# A minibinder against the strands and loops of a reaction center subunit H

One isoleucine on a strand of the target stood out in the starting complex, with binder side chains from two different helices gathered around it. Charged residues lay on the surrounding strands and loops. The target was photosystem reaction center subunit H from Bacillaceae, possibly a single domain of it, and the binder was a helical minibinder of 89 residues.

Target sequence: MYLKAGCTLRAFSLLKAVSVYTENGTKFGQVHDLAINESGSIIGLLIRRPSLFRSSFFVPLEDVLIFGRDEVMIAENAHRNSRFNGYTMYSHVPLAGKMLLSSQGEELGLLHDVYFDEKKGTIVAYEASDGFFADISEGTKIIKSTCPPIFGKDAVVITVYDQ

Starting binder: VNFDDADKSGFNESELEEFDILRDKLKDLYEEARGEILENFGIDPDNASPDEQKLVKTYVQGVLREAGRTGLTPMQKKIFKRRFAVLMQ

Predicted structure:
Amino acid sequence: MYLKAGCTLRAFSLLKAVSVYTENGTKFGQVHDLAINESGSIIGLLIRRPSLFRSSFFVPLEDVLIFGRDEVMIAENAHRNSRFNGYTMYSHVPLAGKMLLSSQGEELGLLHDVYFDEKKGTIVAYEASDGFFADISEGTKIIKSTCPPIFGKDAVVITVYDQ
Amino acid sequence: VNFDDADKSGFNESELEEFDILRDKLKDLYEEARGEILENFGIDPDNASPDEQKLVKTYVQGVLREAGRTGLTPMQKKIFKRRFAVLMQ
Repeated sequence: MYLKAGCTLRAFSLLKAVSVYTENGTKFGQVHDLAINESGSIIGLLIRRPSLFRSSFFVPLEDVLIFGRDEVMIAENAHRNSRFNGYTMYSHVPLAGKMLLSSQGEELGLLHDVYFDEKKGTIVAYEASDGFFADISEGTKIIKSTCPPIFGKDAVVITVYDQ
Repeated sequence: VNFDDADKSGFNESELEEFDILRDKLKDLYEEARGEILENFGIDPDNASPDEQKLVKTYVQGVLREAGRTGLTPMQKKIFKRRFAVLMQ
């Protein structure tokens, strides 16, 4: 008997704009962005509610009950802060488009997407693109890295394992 | 992806020989890349969630695109662009 229990990998690009509901079934909004701390951990979601003058609310990861295929469920009593300290992929302090560098200084490409463990909040892989697309096709590549990144002003330094 | 489905029309005899060599190389790289997915991420490419499948597809395409940038003759690059790159959509 094979059970695919504990599949917790999420690509941010497939989570963006997904509808968010409270556990009582009330629609709260849509996923707008990831909230990422200075150590590279996903600490929560930025959720946009179209009927408010604010662009998004920060909901901590511990208050996200289910990462579903077509929706996200948050606790009815989820903390709903207007502010957080850290990074995002696109909106607040954006990471998308920054150059990924290896610990040896090799340019790995521009950050396009992240893959993370939804339970632990850890990034397990980065999706990177060339700064200029290849002459035969546009594309991205996967770089496995599970160690904490270093966020610089213009670049993100990640550890690339040889093993 | 089935590289045996690539269209051979429009190539002369010399180009068809290079076509077959390239097809077999790409098939080997494709299977190797899928094996690396299991080893590196613990993902079974044949039983993967949509998020996992995005990672798998992107990883495999990245390996194959890099092979297309390096280690191919100019004729092989032409064939790759015209007949094989489209199969990796």

All structures and changes in binding described here were computed, and none was measured. Each mutant carried a single change and was compared with the parent, meaning the best design up to that point.

The binder's helix 2 made most of the initial contacts. Its Leu55, Thr58 and Tyr59 joined Phe41 of helix 1 around that isoleucine, the target's Ile142. Nearer the start of helix 2, the binder's Asp51, Glu52 and Lys54 formed salt bridges, while helix 3 touched the target's Ile136.

## The start of helix 2 and the rim of the site

As far as binding the target goes, D51E was predicted to be strongly detrimental. The binder's Asp51 had packed against the target's Arg10 and Leu14, formed a salt bridge with Arg10 and hydrogen bonded to the backbone of Ala11. With glutamate there, the binder could not be placed reliably on the target. Glutamate keeps the charge but adds a methylene group, so the site probably needed a carboxylate at just the reach of aspartate.

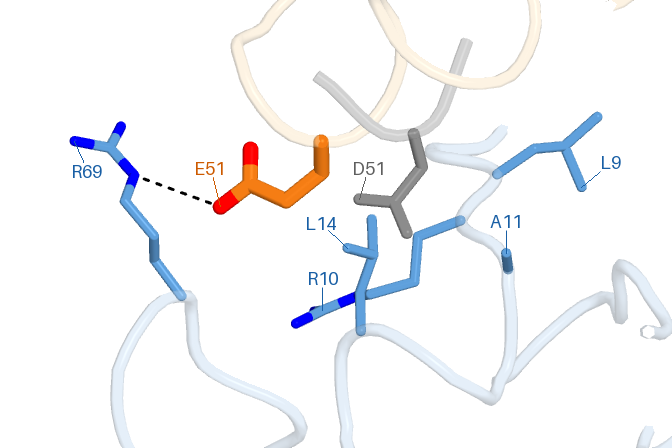
D51E, with the old side chain in gray, the new one in orange and the target's Arg10, Ala11 and Leu14 in blue. These views use one predicted model apiece and draw its polar contacts as dashes; the text counts only contacts that most of the models share.

Predicted binding after A85L was essentially unchanged. Ala85, on the binder's helix 3, had made no lasting contact, and leucine reached the target's Ile136. Two aliphatic side chains are a natural match, but this contact may have been too peripheral to count. The parent kept its alanine.

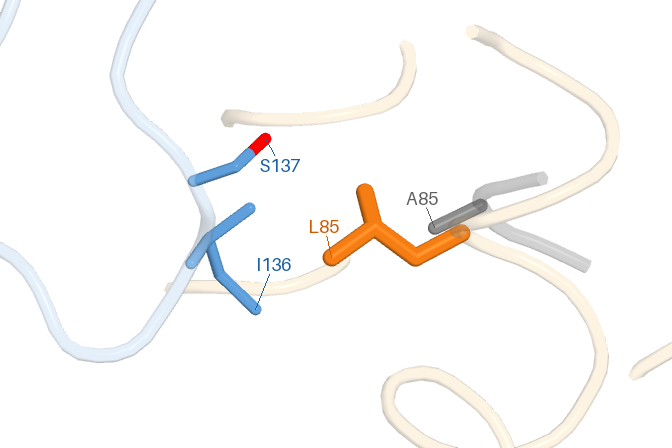
A85L beside the target's Ile136 and Ser137.

The computed outcome of S49Q was a large loss of binding. Ser49, in the binder's loop before helix 2, had no stable partner, and glutamine only grazed the target's Thr8. Elsewhere, the binder's Asp51 lost its hydrogen bond to the target's Ala11, Glu52 left the target's Leu9, and Leu55 left the target's Ile142. New packing appeared between the binder's Asn40, Phe41 and Asp51 and the target's Lys144, Leu9 and Arg69, respectively. Serine often caps the start of a helix, so replacing it may have unsettled helix 2, although the contacts alone did not establish a cause.

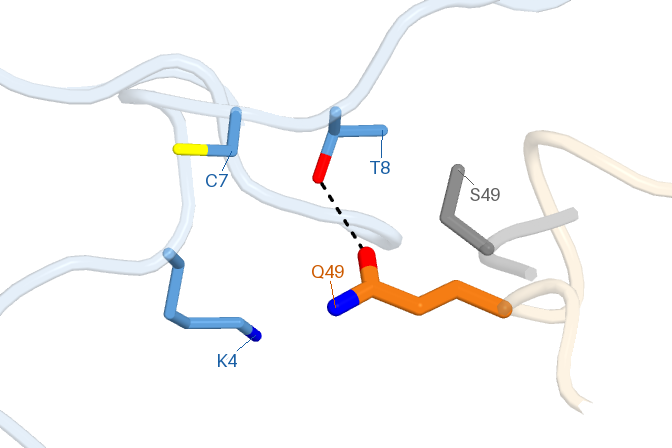
S49Q near the target's Lys4, Cys7 and Thr8.

## Along the contact face of helix 2

T58D was predicted to be highly detrimental. The binder's Thr58 had nestled against the target's Glu127, Thr140, Lys141 and Ile142, whereas the mutant had no dependable binding position. Aspartate removed the methyl group of threonine and introduced a negative charge where Glu127 and Ile142 would have been its neighbors. Charge repulsion and the cost of burying a carboxylate were both plausible reasons.

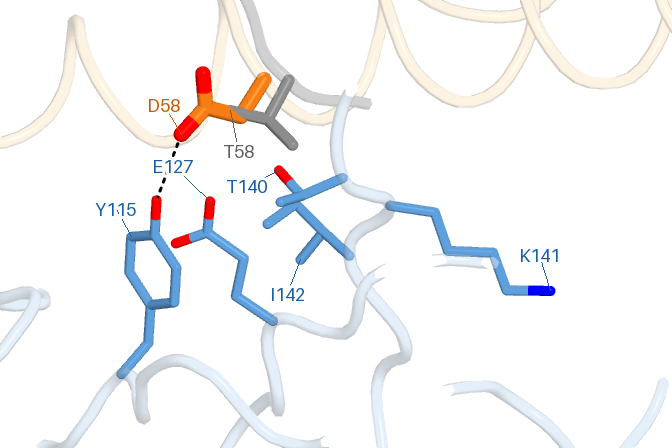
T58D among the target's Glu127, Thr140, Lys141 and Ile142.

After E52L, modelled binding was reduced. The binder's Glu52 had done two jobs, pairing its charge with the target's Lys4 and packing against Leu9. Leucine kept the packing but could not form the salt bridge. The acidic tip therefore seemed to contribute something that a hydrocarbon side chain could not replace.

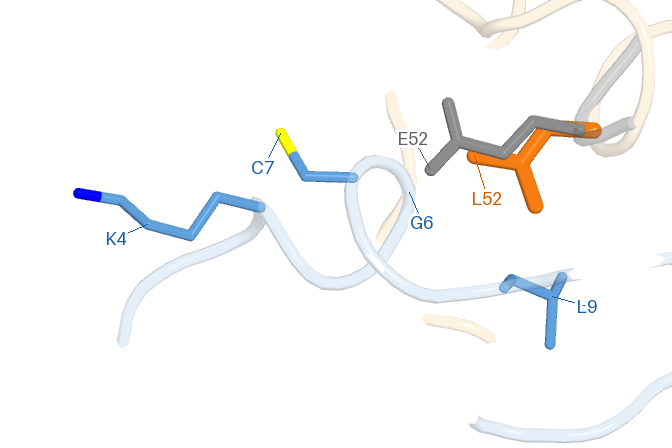
E52L next to the target's Lys4 and Leu9.

The expected outcome of R65E was a loss of binding. The binder's Arg65, farther along helix 2, had lain against the target's Gly139 and hydrogen bonded to the backbone of Thr140. Glutamate merely brushed the target's Glu138, Gly139 and Thr140. It is shorter than arginine, cannot donate a hydrogen bond to a backbone carbonyl, and may have been repelled by Glu138. The starting design remained the parent.

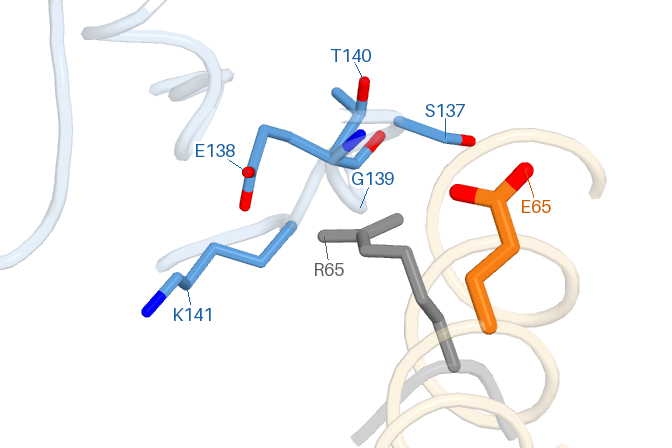
R65E alongside the target's Glu138, Gly139 and Thr140.

## The target's Lys144 and Lys4

For binding to the target, N40E was predicted to be beneficial. Asn40, on the binder's helix 1, had made a backbone hydrogen bond with the target's Lys144. Glutamate preserved that bond and added a salt bridge to the same lysine, while the binder's Ser49 picked up packing against the target's Cys7. The likeliest explanation was that the change supplied a complementary charge without sacrificing the existing contact. This mutant became the parent.

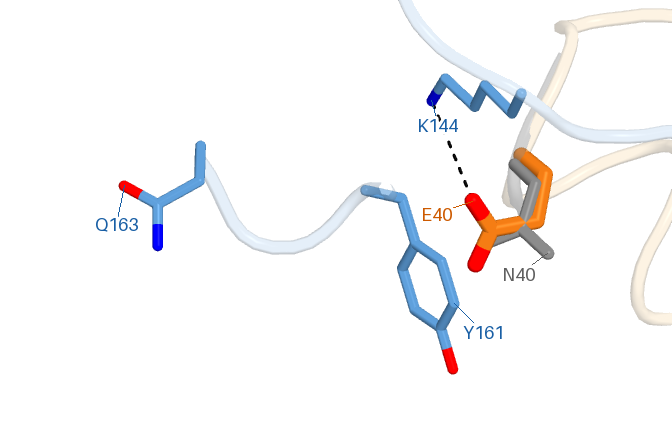
N40E with the target's Lys144, Tyr161 and Gln163.

Computed binding after E52R was greatly reduced. In the new parent, the binder's Glu52 paired with the target's Lys4 and packed against Cys7 and Leu9. With arginine, no convincing arrangement of the complex emerged. Leucine at this position had only removed the attraction to Lys4, whereas arginine presumably turned it into repulsion and added bulk. Both mutants pointed to a preference for an acid.

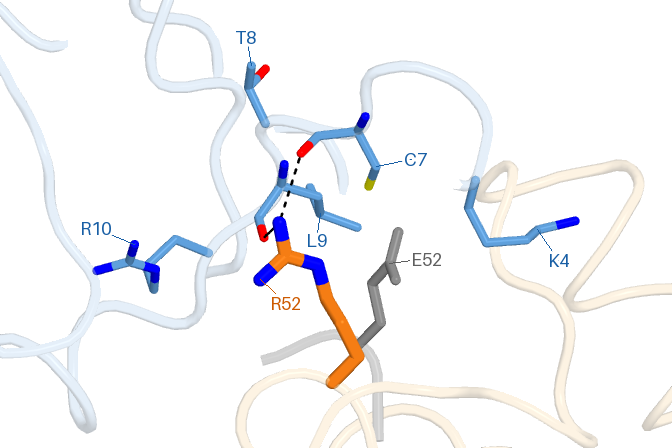
E52R near the target's Lys4, Cys7 and Leu9.

## Outlying positions and the middle of helix 2

The predicted outcome of V86P was no real change in binding. Neither valine nor proline, near the end of the binder's helix 3, held a contact with the target. Proline tends to break helices, but any disturbance so close to the end of the chain may have stayed local. The change was not carried forward.

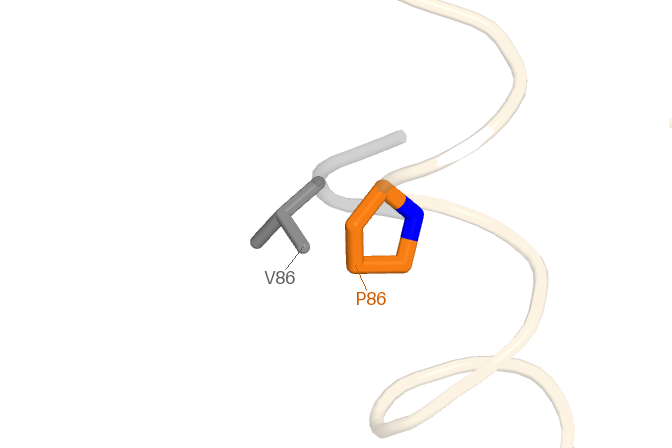
V86P, with no target residue close enough to be drawn.

As far as modelled binding went, F11L was neutral. Position 11 lay in a binder loop away from the interface, and neither side chain engaged the target. This result said little about whether the binder's own stability would favor one or the other, and the parent kept phenylalanine.

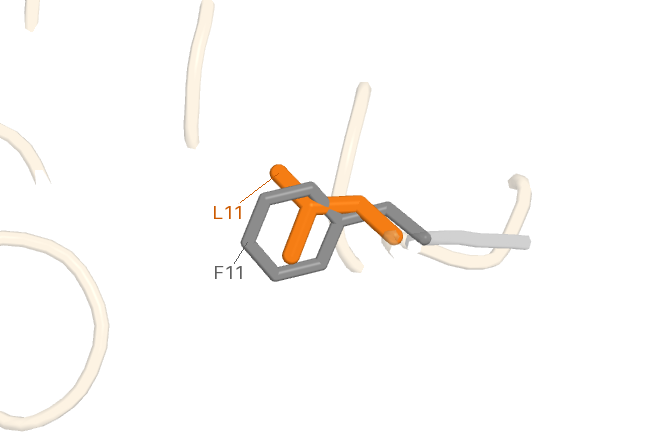
F11L, with no target residue near enough to appear.

Y59L sharply reduced predicted binding. The binder's Tyr59 had packed against the target's Ile142, and the leucine mutant could not be positioned with confidence. Leucine is hydrophobic, but it lacks the length and flat face of an aromatic ring. That shape may have been needed to cover Ile142 or to support neighboring binder side chains.

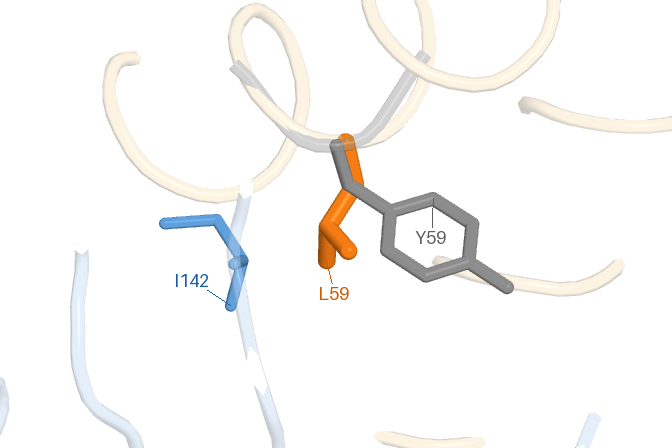
Y59L beside the target's Ile142.

The computed outcome of Q61F was little or no change in binding. Although it belonged to the binder's helix 2, Gln61 had no persistent contact with the target, and phenylalanine found none either. The added hydrophobic surface apparently had nothing to pack against, so the parent stayed as it was.

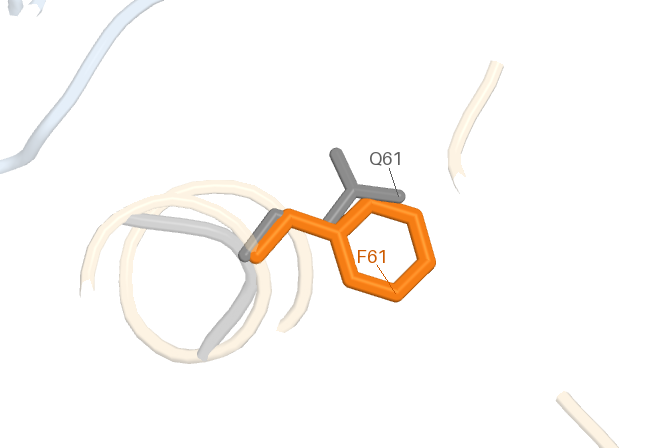
Q61F, with no target residue within drawing range.

## The target's loop around Asp130 and Ile136

G68L was predicted to be beneficial for binding. Gly68, toward the far end of the binder's helix 2, had scarcely reached the target's Ile136, whereas leucine packed against it. The binder's Arg65 also gained packing and a salt bridge with the target's Asp130, plus a hydrogen bond to the backbone of Ser137. The contact between the binder's Ser49 and the target's Cys7 disappeared. Leucine probably filled a gap and may have steadied the helix, since it favors helical structure more than glycine does. Its own packing could not be separated from the new Arg65 contacts as the source of the gain. The parent now carried N40E/G68L.

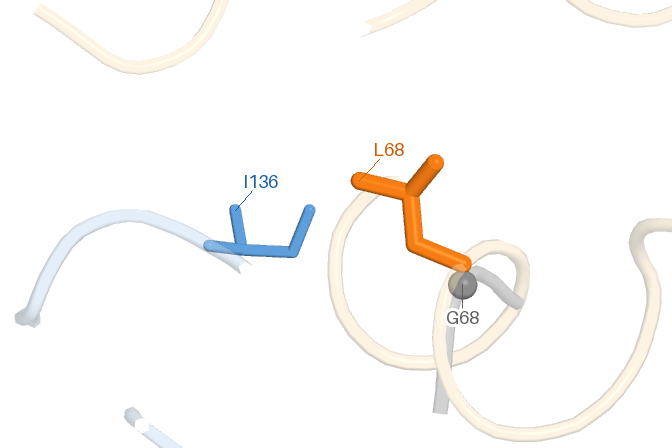
G68L next to the target's Ile136.

Modelled binding after R69A stayed about the same. The binder's Arg69 had formed a salt bridge with the target's Asp130 and packed against Phe132. Alanine retained only the packing, while the binder's Phe41 gained a contact with the target's Val124 and Arg65 gained a hydrogen bond to the target's Ser137. The lost bridge may have been dispensable because Arg65 also paired with Asp130. With no clear advantage to alanine, arginine was kept.

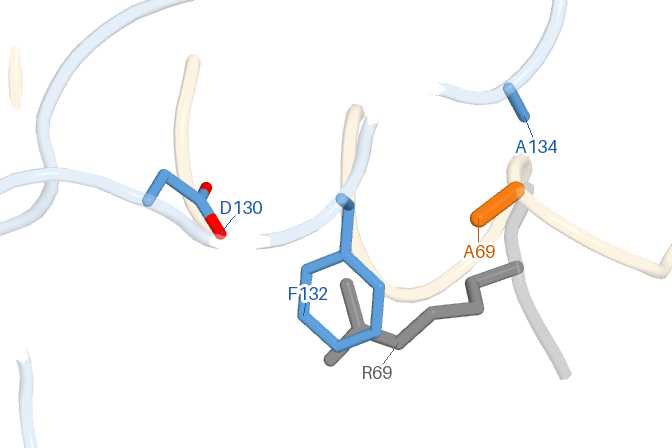
R69A near the target's Asp130 and Phe132.

## Helix 2 opposite the target's Arg10 and Lys141

The expected outcome of D51M was a large loss of binding. Methionine packed against the target's Leu14 and Tyr115, giving up the salt bridge to Arg10 and the hydrogen bond to Ala11 that aspartate had made. Helix 1 contacts changed too. The binder's Glu40 lost its backbone hydrogen bond with the target's Lys144, and the binder's Glu36 gained a salt bridge to that lysine. The binder's Phe41 moved from the target's Ala125 and Ile142 to Leu3 and Leu9. Together with D51E, this suggested that position 51 needed a side chain both short and acidic.

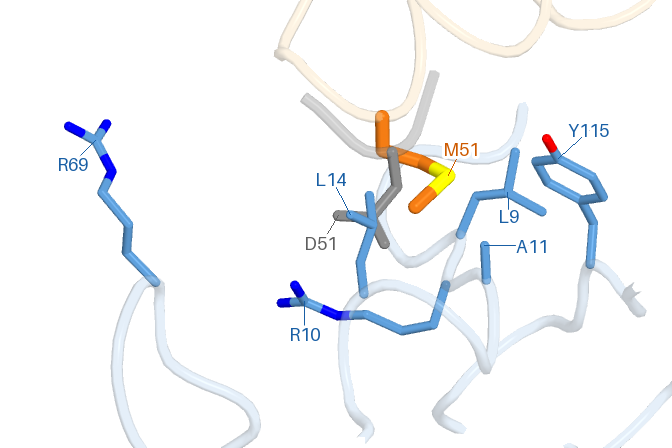
D51M among the target's Arg10, Ala11, Leu14 and Tyr115.

In terms of predicted binding, G62F was strongly detrimental. The binder's Gly62 had only skimmed the target's Asp130, and phenylalanine packed against Lys141. Again the binder's Glu40 lost its backbone hydrogen bond with the target's Lys144, while Glu36 gained a salt bridge there. The binder's Phe41 left the target's Ala125 and Ile142 for Val124. The ring probably did not fit where helix 2 ran close to the target, and so shifted the binder away from its established contacts.

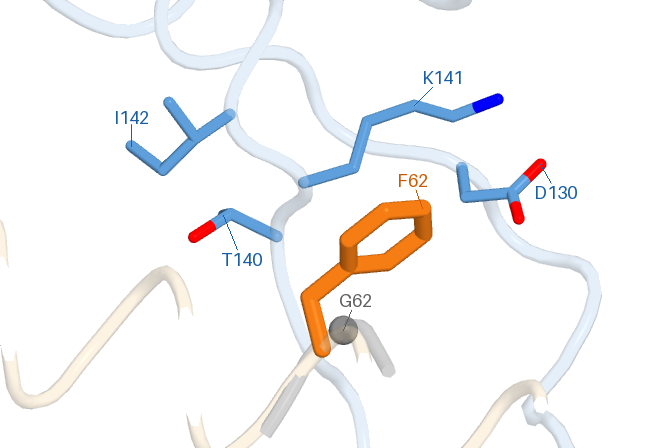
G62F near the target's Asp130, Lys141 and Ile142.

## The whole interface

The best design carried N40E/G68L. It was predicted to bind far better than the starting design, and its interface was modelled with confidence.

Final binder: VNFDDADKSGFNESELEEFDILRDKLKDLYEEARGEILEEFGIDPDNASPDEQKLVKTYVQGVLREALRTGLTPMQKKIFKRRFAVLMQ

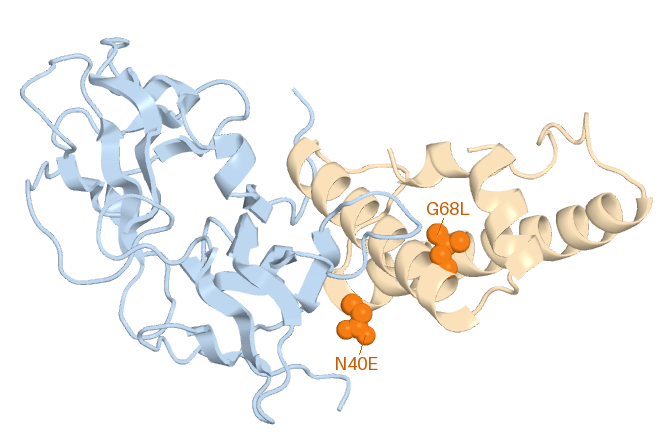
The final complex, with the target in pale blue, the binder in pale orange and the changed side chains, Glu40 and Leu68, as orange spheres.

The predictions favored a closely fitted center on the target's Ile142, with the binder's aromatic Tyr59 and small, uncharged Thr58 against it and little bulk at position 62. The binder's Phe41 and Leu55 completed that center, and its Lys54 paired with the target's Asp113 and Glu127, although these positions were never varied.

Around the center, the predictions favored acids facing the target's basic residues: a short aspartate at binder position 51 for Arg10, and glutamates at 52 and 40 for Lys4 and Lys144. At the target's loop, they favored arginine at binder position 65 beside Asp130 and leucine at 68 against Ile136. The changes tried at binder positions 11, 61, 69, 85 and 86 made little computed difference. Those to avoid, by the same predictions, were lengthening Asp51 or Ser49, removing or reversing the charge of Glu52, placing an acid at 58 or 65, trading the ring of Tyr59 for leucine, and putting a large side chain in place of Gly62.